# Reshaping a minibinder interface on holo-[acyl-carrier-protein] synthase

The binder covered a mostly helical surface of holo-[acyl-carrier-protein] synthase from Nitrosomonas eutropha, where arginines lay beside aromatic and aliphatic side chains, with loops completing the site.

Target sequence: MIYGIGTDLVDPARIAGSLERYGERFARRVLADSEWSEYVRQTRPEVFLAKRFAAKEAFSKAVGTGLRTPVMFGNIAVQHDTQGKPYFEFHQELIDWIGQRGIVSHHLSISDELTLASAFVVLEK

Starting minibinder, 75 residues: HNLTEEEQQDIVDLVAIALIIFHMAGGRAKLDEAMVEQGVEFLRDEDGIPDTPVIRELARRGLRAFKRQVAEANQ

The predicted pose of the binder on its target:
């Protein structure tokens, strides 16, 4: 049964502007700690962050609250399986919150085309 | 108690970053004192920074920095 859906589009150029102005501190607000080592290896950090922002914002729309504690970007990590498929890992506080709402599984798709990163999230209950 | 100039600027920047993220995520119809409240609340909840008159003044500086960036992006 569908709990919710969410989508988002992010222009990497807007990310690049924020990175130029605030550097690492901006990236730290978009990423969970577990994503940091992959981020620092990126040759196009604005594209990496745009994809992560889009995925996490799509999640916040799918749960229906938007960004508010515990649904915060630092509590959400995007990881990839051995086939390269993206999935979420959540901090414990968010795991507990998700479980209390009856959400049992999620599906995540991330894409980038030309100048935009996009993401789609489906939550099942 | 007493914040250095560097610490003050760090807080100003943290507020600006928070507001950028909320704006990109949700889009704000209005850039006003309600965003100061949101920024202060975010810093309290995420960074443990207390809501004090000094912090509120730094948050207003962060809001002004954010507004300038929005105006520049719309050109």
């Amino acid at each position: 049964m569908i709990y919710g859906i969410g989508t988002d589009l992010v222009d990497p150029a807007r990310i690049a502007g924020s990175l130029e102005r605030y550097g690492e501190r901006f990236a730290r607000r978009v990423l969970a700690d577990s994503e940091w080592s992959e981020y620092v290896r990126q040759t196009r950090p604005e594209v990496f962050l745009a994809k992560r922002f889009a995925a996490k914002e799509a999640f916040s729309k799918a749960v229906g609250t938007g960004l508010r504690t515990p649904v915060m970007f630092g509590n959400i990590a995007v990881q990839h399986d051995t086939q390269g498929k993206p999935y979420f890992e959540f901090h414990q506080e968010l795991i507990d919150w998700i479980g209390q709402r009856g959400i049992v599984s999620h599906h995540l798709s991330i894409s980038d085309e030309l100048t935009l990163a996009s993401a789609f999230v489906v939550l099942e209950k | 108690h007493n914040l250095t100039e560097e610490e003050q600027q760090d807080i100003v920047d943290l507020v600006a970053i928070a507001l950028i993220i909320f704006h990109m995520a949700g889009g704000r119809a209005k850039l006003d004192e309600a965003m100061v409240e949101q920024g202060v609340e975010f810093l309290r909840d995420e960074d443990g920074i207390p809501d004090t008159p000094v912090i509120r003044e730094l948050a207003r500086r962060g809001l002004r920095a954010f507004k300038r960036q929005v105006a520049e992006a719309n050109q």

All structures were computed, and each mutation's effect was inferred from the predicted interface rather than measured. Each round was compared with the reference, the best design up to that point. Mutations always refer to the binder.

## Round 1: I20V

The predicted call on I20V was no difference. In helix 1, binder I20 had rested against target Y22. The shorter valine only grazed target S18, Y22 and F26, and binder D13 and Q69 also lost their packing against that tyrosine. This much loosening seemed tolerable, but the starting design remained the reference.

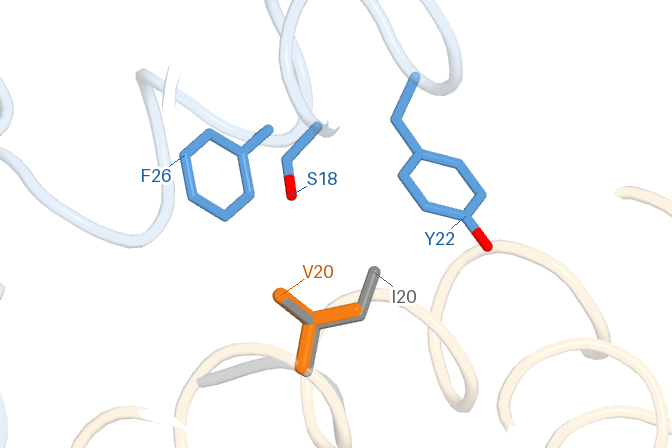
I20V beside target S18, Y22 and F26, with the old side chain gray, the new one orange and target residues blue. Here and below, any dashes link polar atoms that lie close in one sampled model; the description keeps to bonds found in a majority of the models.

## Round 2: D10N/L14F/D45N/Q69T

Introducing D10N/L14F/D45N/Q69T gave a decline in predicted binding. Binder N10 replaced a salt bridge to target R25 with a hydrogen bond, and F14 leaned on the same arginine. Position 45 remained marginal, while binder T69 lost target Y22 and only brushed R21. Weaker charge pairing or lost packing could have contributed, and the set was discarded.

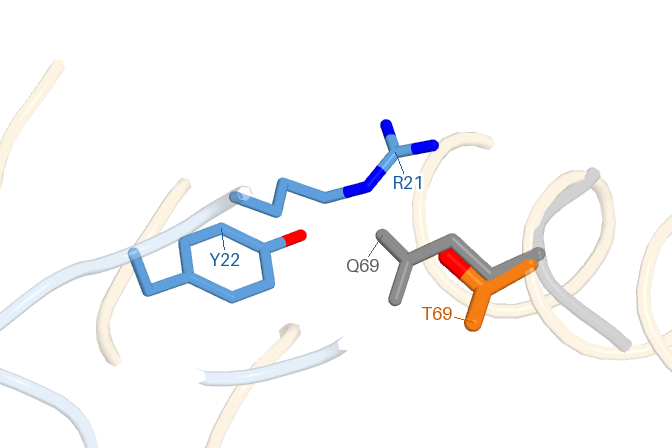
Q69T beside target R21 and Y22.

## Round 3: D13Y

Variant D13Y, assessed against the target, showed a large loss in predicted affinity. Binder D13 had lain against target Y22 and R25, forming a salt bridge with the latter. Tyrosine removed the charge and added bulk, but the variant could not be placed reliably, so the cause remained uncertain.

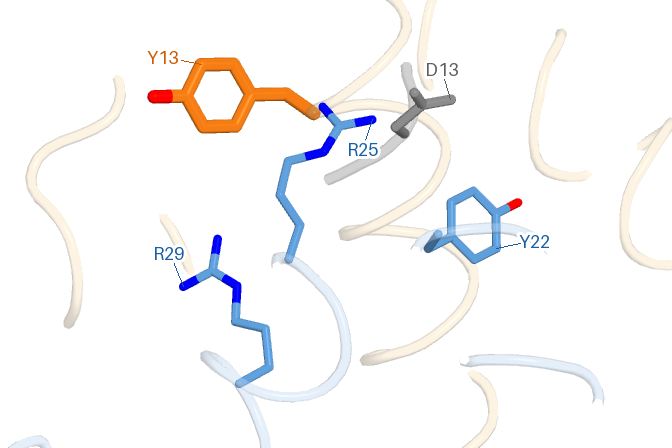
D13Y laid onto the reference pose, with target Y22, R25 and R29.

## Round 4: D13L/I20L/F42Q/Q69V

For D13L/I20L/F42Q/Q69V, the computed verdict was far worse. The mutations spanned three helices: binder D13, I20 and Q69 had all met target Y22, while F42 had covered target R29 and M72. No dependable pose emerged, and no single mutation could be blamed.

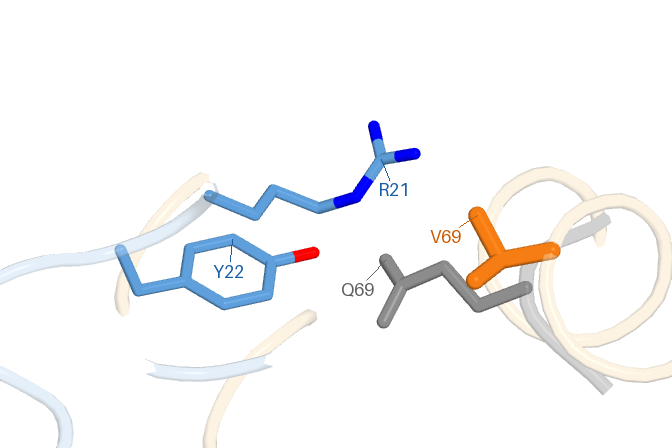
Q69V laid onto the reference pose, with target R21 and Y22.

## Round 5: Q69D

Introducing Q69D produced no appreciable shift in predicted binding. From helix 3, glutamine had touched target R21 and Y22 and hydrogen-bonded to the tyrosine. Aspartate gave up the tyrosine but added a salt bridge to R21, plausibly an even exchange. The reference kept Q69.

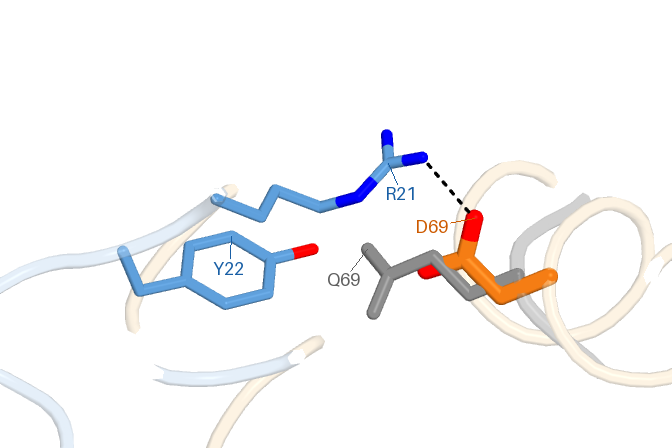
Q69D beside target R21 and Y22.

## Round 6: A16V/A25N/E46M/A65I

Variant A16V/A25N/E46M/A65I showed essentially no change in modelled affinity. Binder positions 16 and 46 kept their respective target partners, Y22 and M72. Binder A25 had nestled against target F53, E57 and L67, whereas asparagine only skimmed the first two. Binder I65 grazed target Y22 as Q69 lost its packing there. Opposing effects may have cancelled, and none of the mutations was retained.

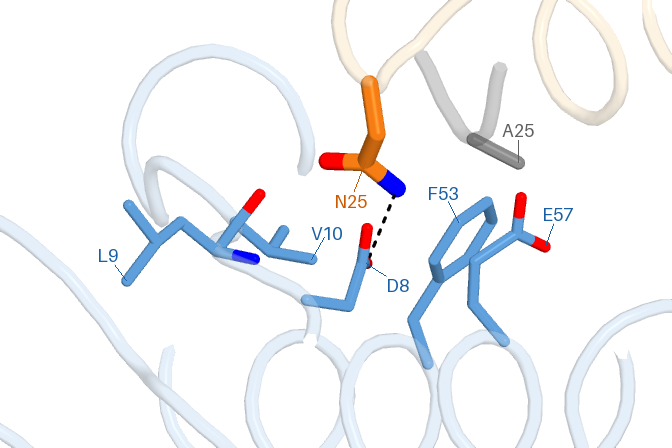
A25N with the old binder laid onto the new pose, beside target D8, L9, V10, F53 and E57.

## Round 7: L14Y

The prediction for L14Y came out worse. In helix 1, leucine had made glancing contact with target R29, and tyrosine made equally faint contact with target R25. These contacts did not explain the decline, although round 2 had also put an aromatic ring here and fared worse.

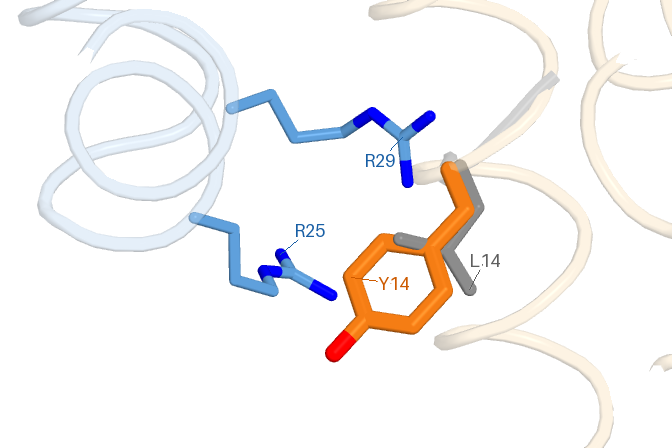
L14Y beside target R25 and R29.

## Round 8: L14F/I17V/I20A/F22V

Introducing L14F/I17V/I20A/F22V brought a steep decline in expected binding. Besides adding a ring at position 14, it shortened three side chains in helix 1. Binder I17 had contacted target Y22, R25, F26 and R29, I20 had met target Y22, and F22 had met target L67 and M72. Cumulative loss of packing was plausible, but there was no trustworthy pose to examine.

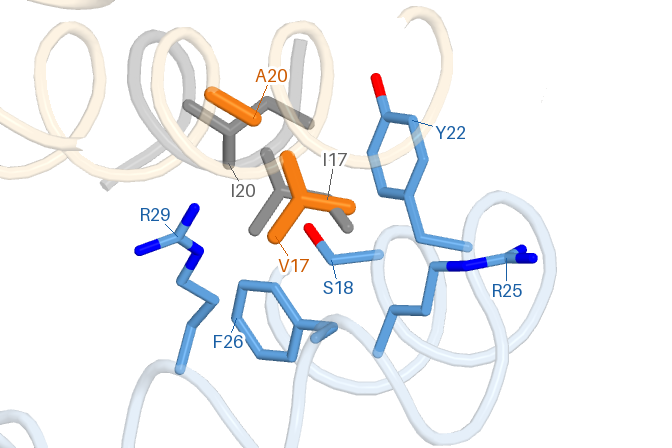
I17V and I20A with target S18, Y22, R25, F26 and R29.

## Round 9: L14D

Variant L14D, modelled against the target, showed a large gain in predicted affinity. Where leucine had scarcely reached target R29, aspartate formed salt bridges to both R25 and R29. A carboxylate between two positive groups probably suited this site better than leucine or an aromatic ring.

Binder D10 also gained packing against target R25, and Q69 a hydrogen bond to target S18. Binder A25 lost its packing with target L67, and D13 let go of target R25, suggesting that its salt bridge was dispensable in this setting. The L14D variant became the reference.

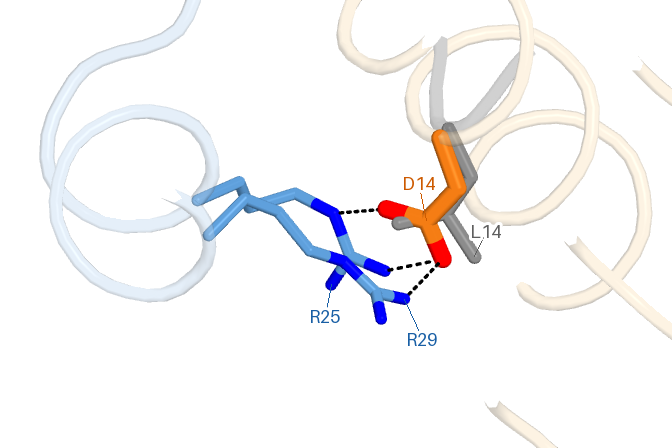
L14D beside target R25 and R29.

## Round 10: F22Y

The computed call on F22Y was no difference. Either ring at binder position 22 lay against target L67 and M72. The added hydroxyl apparently found no useful partner, and phenylalanine stayed.

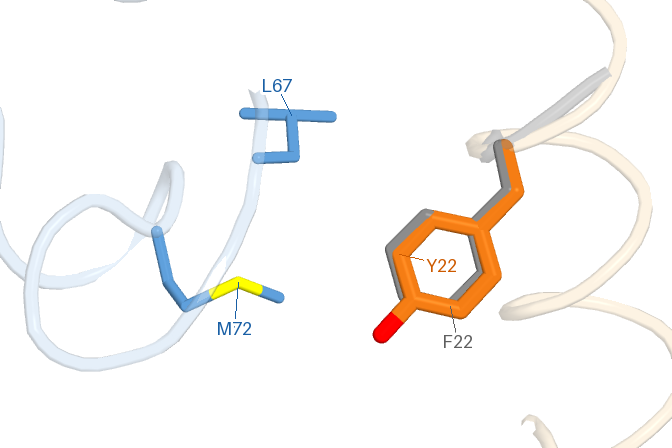
F22Y beside target L67 and M72.

## Round 11: M24V

Introducing M24V caused a sharp decline in predicted binding. Binder M24 had extended from helix 1 to target R14, I15 and F53, whereas valine reached only F53. Methionine's long, flexible side chain probably spanned a surface that a short, branched one could not.

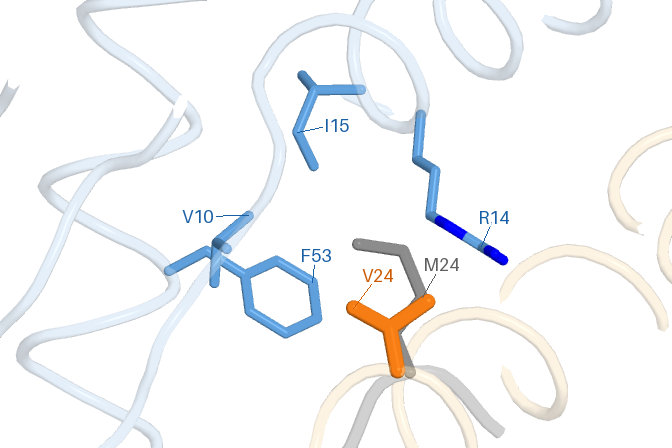
M24V among target V10, R14, I15 and F53.

## Round 12: F42E

Variant F42E showed a large loss in computed affinity. The ring on helix 2 had covered target R29 and M72, but glutamate hardly reached R29 despite its complementary charge. Binder E46 also lost its contacts with target T69 and M72. New packing between binder I21 and target F26 evidently did not compensate.

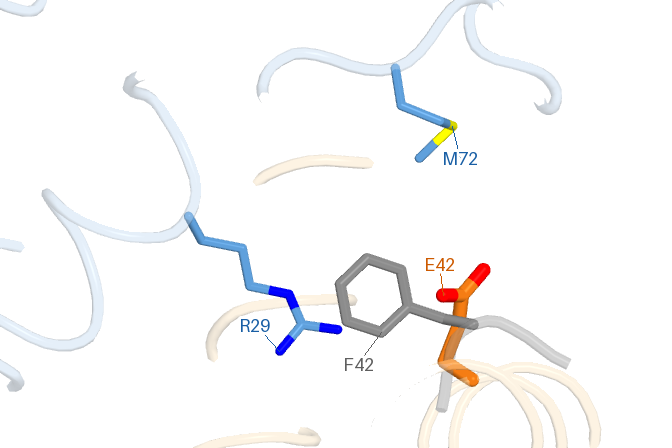
F42E beside target R29 and M72.

## Round 13: D14W

For D14W, the predicted verdict was far worse. Tryptophan lay against target R25 and R29 but could form neither salt bridge. Binder D13 recovered its bridge to target R25, while Q69 lost its hydrogen bond to target S18. Together with the earlier variants, this suggested that charge mattered more than bulk at position 14.

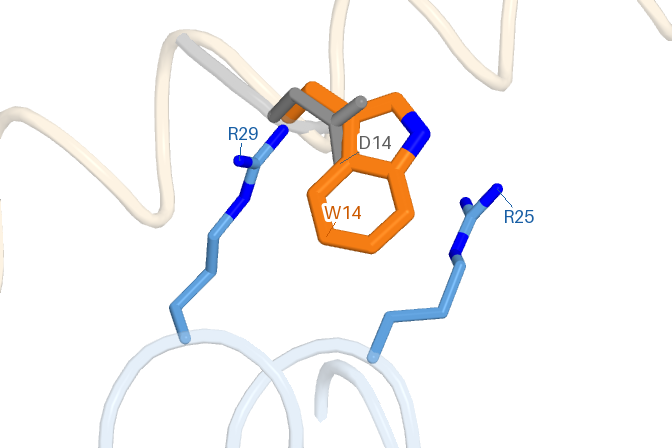
D14W beside target R25 and R29.

## Round 14: A25N

Introducing A25N gave an improvement in predicted binding. Near the end of helix 1, alanine's contact with target E57 gave way to a hydrogen bond from asparagine to target D8, and binder M24 gained a backbone hydrogen bond with target R14. These bonds may have supplied the benefit. Neither had appeared in round 6, where A25N came with other mutations on an earlier reference. This variant, carrying L14D/A25N, became the reference.

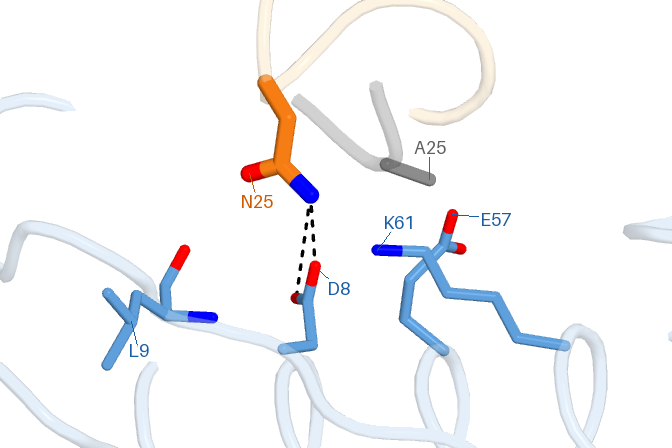
A25N with the old binder laid onto the new pose, beside target D8, L9, E57 and K61.

## Round 15: N25A/G27Q/F42Y/Q69F

Variant N25A/G27Q/F42Y/Q69F, assessed against the target, showed a gain in predicted affinity. Binder G27, in a loop, had made no steady contact, but glutamine reached target G66 and L67 and hydrogen-bonded to the L67 backbone. Binder Y42 preserved the packing against target R29 and M72, while F69 spread over target G17, S18 and R21.

Restoring alanine at position 25 removed the bond to target D8. Binder M24 lost its backbone bond with target R14, F22 lost its packing against target L67, and D45 replaced E46 as the hydrogen-bond partner of target T69. The new contacts apparently outweighed these losses, though no mutation could be credited alone. The whole set passed into the reference.

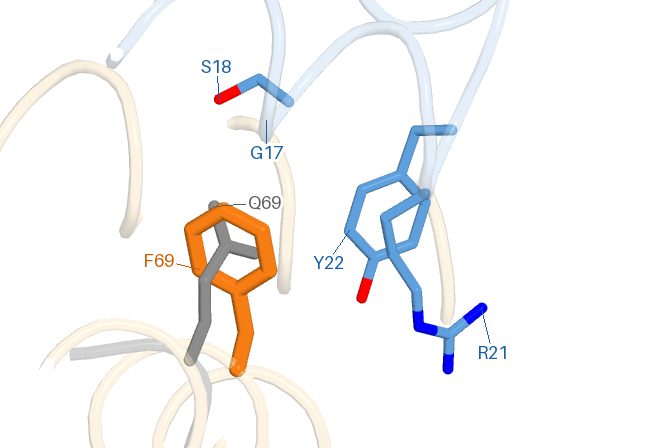
Q69F beside target G17, S18, R21 and Y22.

## Round 16: I17V

The modelled call on I17V was no difference. Valine still met target Y22, R25, F26 and R29, and binder D10 and D13 gained contacts with R25. A slightly smaller branched side chain seemed sufficient, but the reference kept isoleucine.

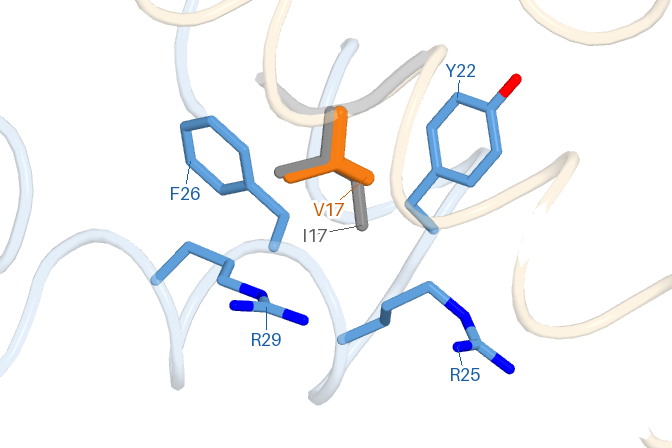
I17V among target Y22, R25, F26 and R29.

## Round 17: Y42E

Introducing Y42E led to a large decline in predicted binding. Glutamate formed a salt bridge with target R29 but gave up the ring's packing against R29 and M72, while binder F22 regained target L67. Glutamate had now fared badly here both with and without a salt bridge, implying that packing was the more valuable contribution.

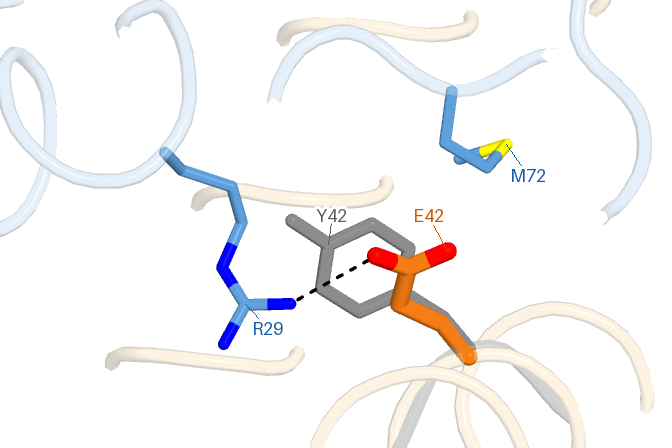
Y42E beside target R29 and M72.

## What the predictions favored

The best design came from round 15. It differed from the start by L14D/G27Q/F42Y/Q69F and was predicted to bind far better, with a confidently modelled interface.

Final sequence: HNLTEEEQQDIVDDVAIALIIFHMAGQRAKLDEAMVEQGVEYLRDEDGIPDTPVIRELARRGLRAFKRFVAEANQ

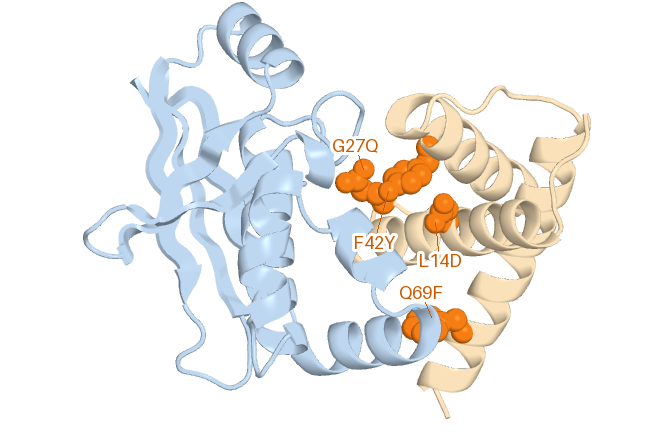
The final complex, with the target pale blue, the binder pale orange and side chains that differ from the start as orange spheres.

Binder helix 1 carried most of the interface. The predictions favored aspartate at position 14, between target R25 and R29, with binder D10 and D47 supplying further salt bridges. Alongside these charges, nonpolar binder residues A16, I17, I20, I21 and M24 covered the target's aromatic patch. Valine was tolerated singly at 17 or 20, whereas position 24 favored methionine's reach.

On helix 2, position 42 favored an aromatic ring against target R29 and M72. Binder Q27 and F69 extended the interface, although their support came only from a combined change. Asparagine at 25 helped in one setting but was absent from the best design.

The predictions argued against bulky rings at binder positions 13 and 14, valine at 24 and glutamate at 42. A nearby arginine was therefore not reason enough for an acidic side chain: around target R29, they favored an acid where it replaced a marginal contact, and a ring where one already packed well.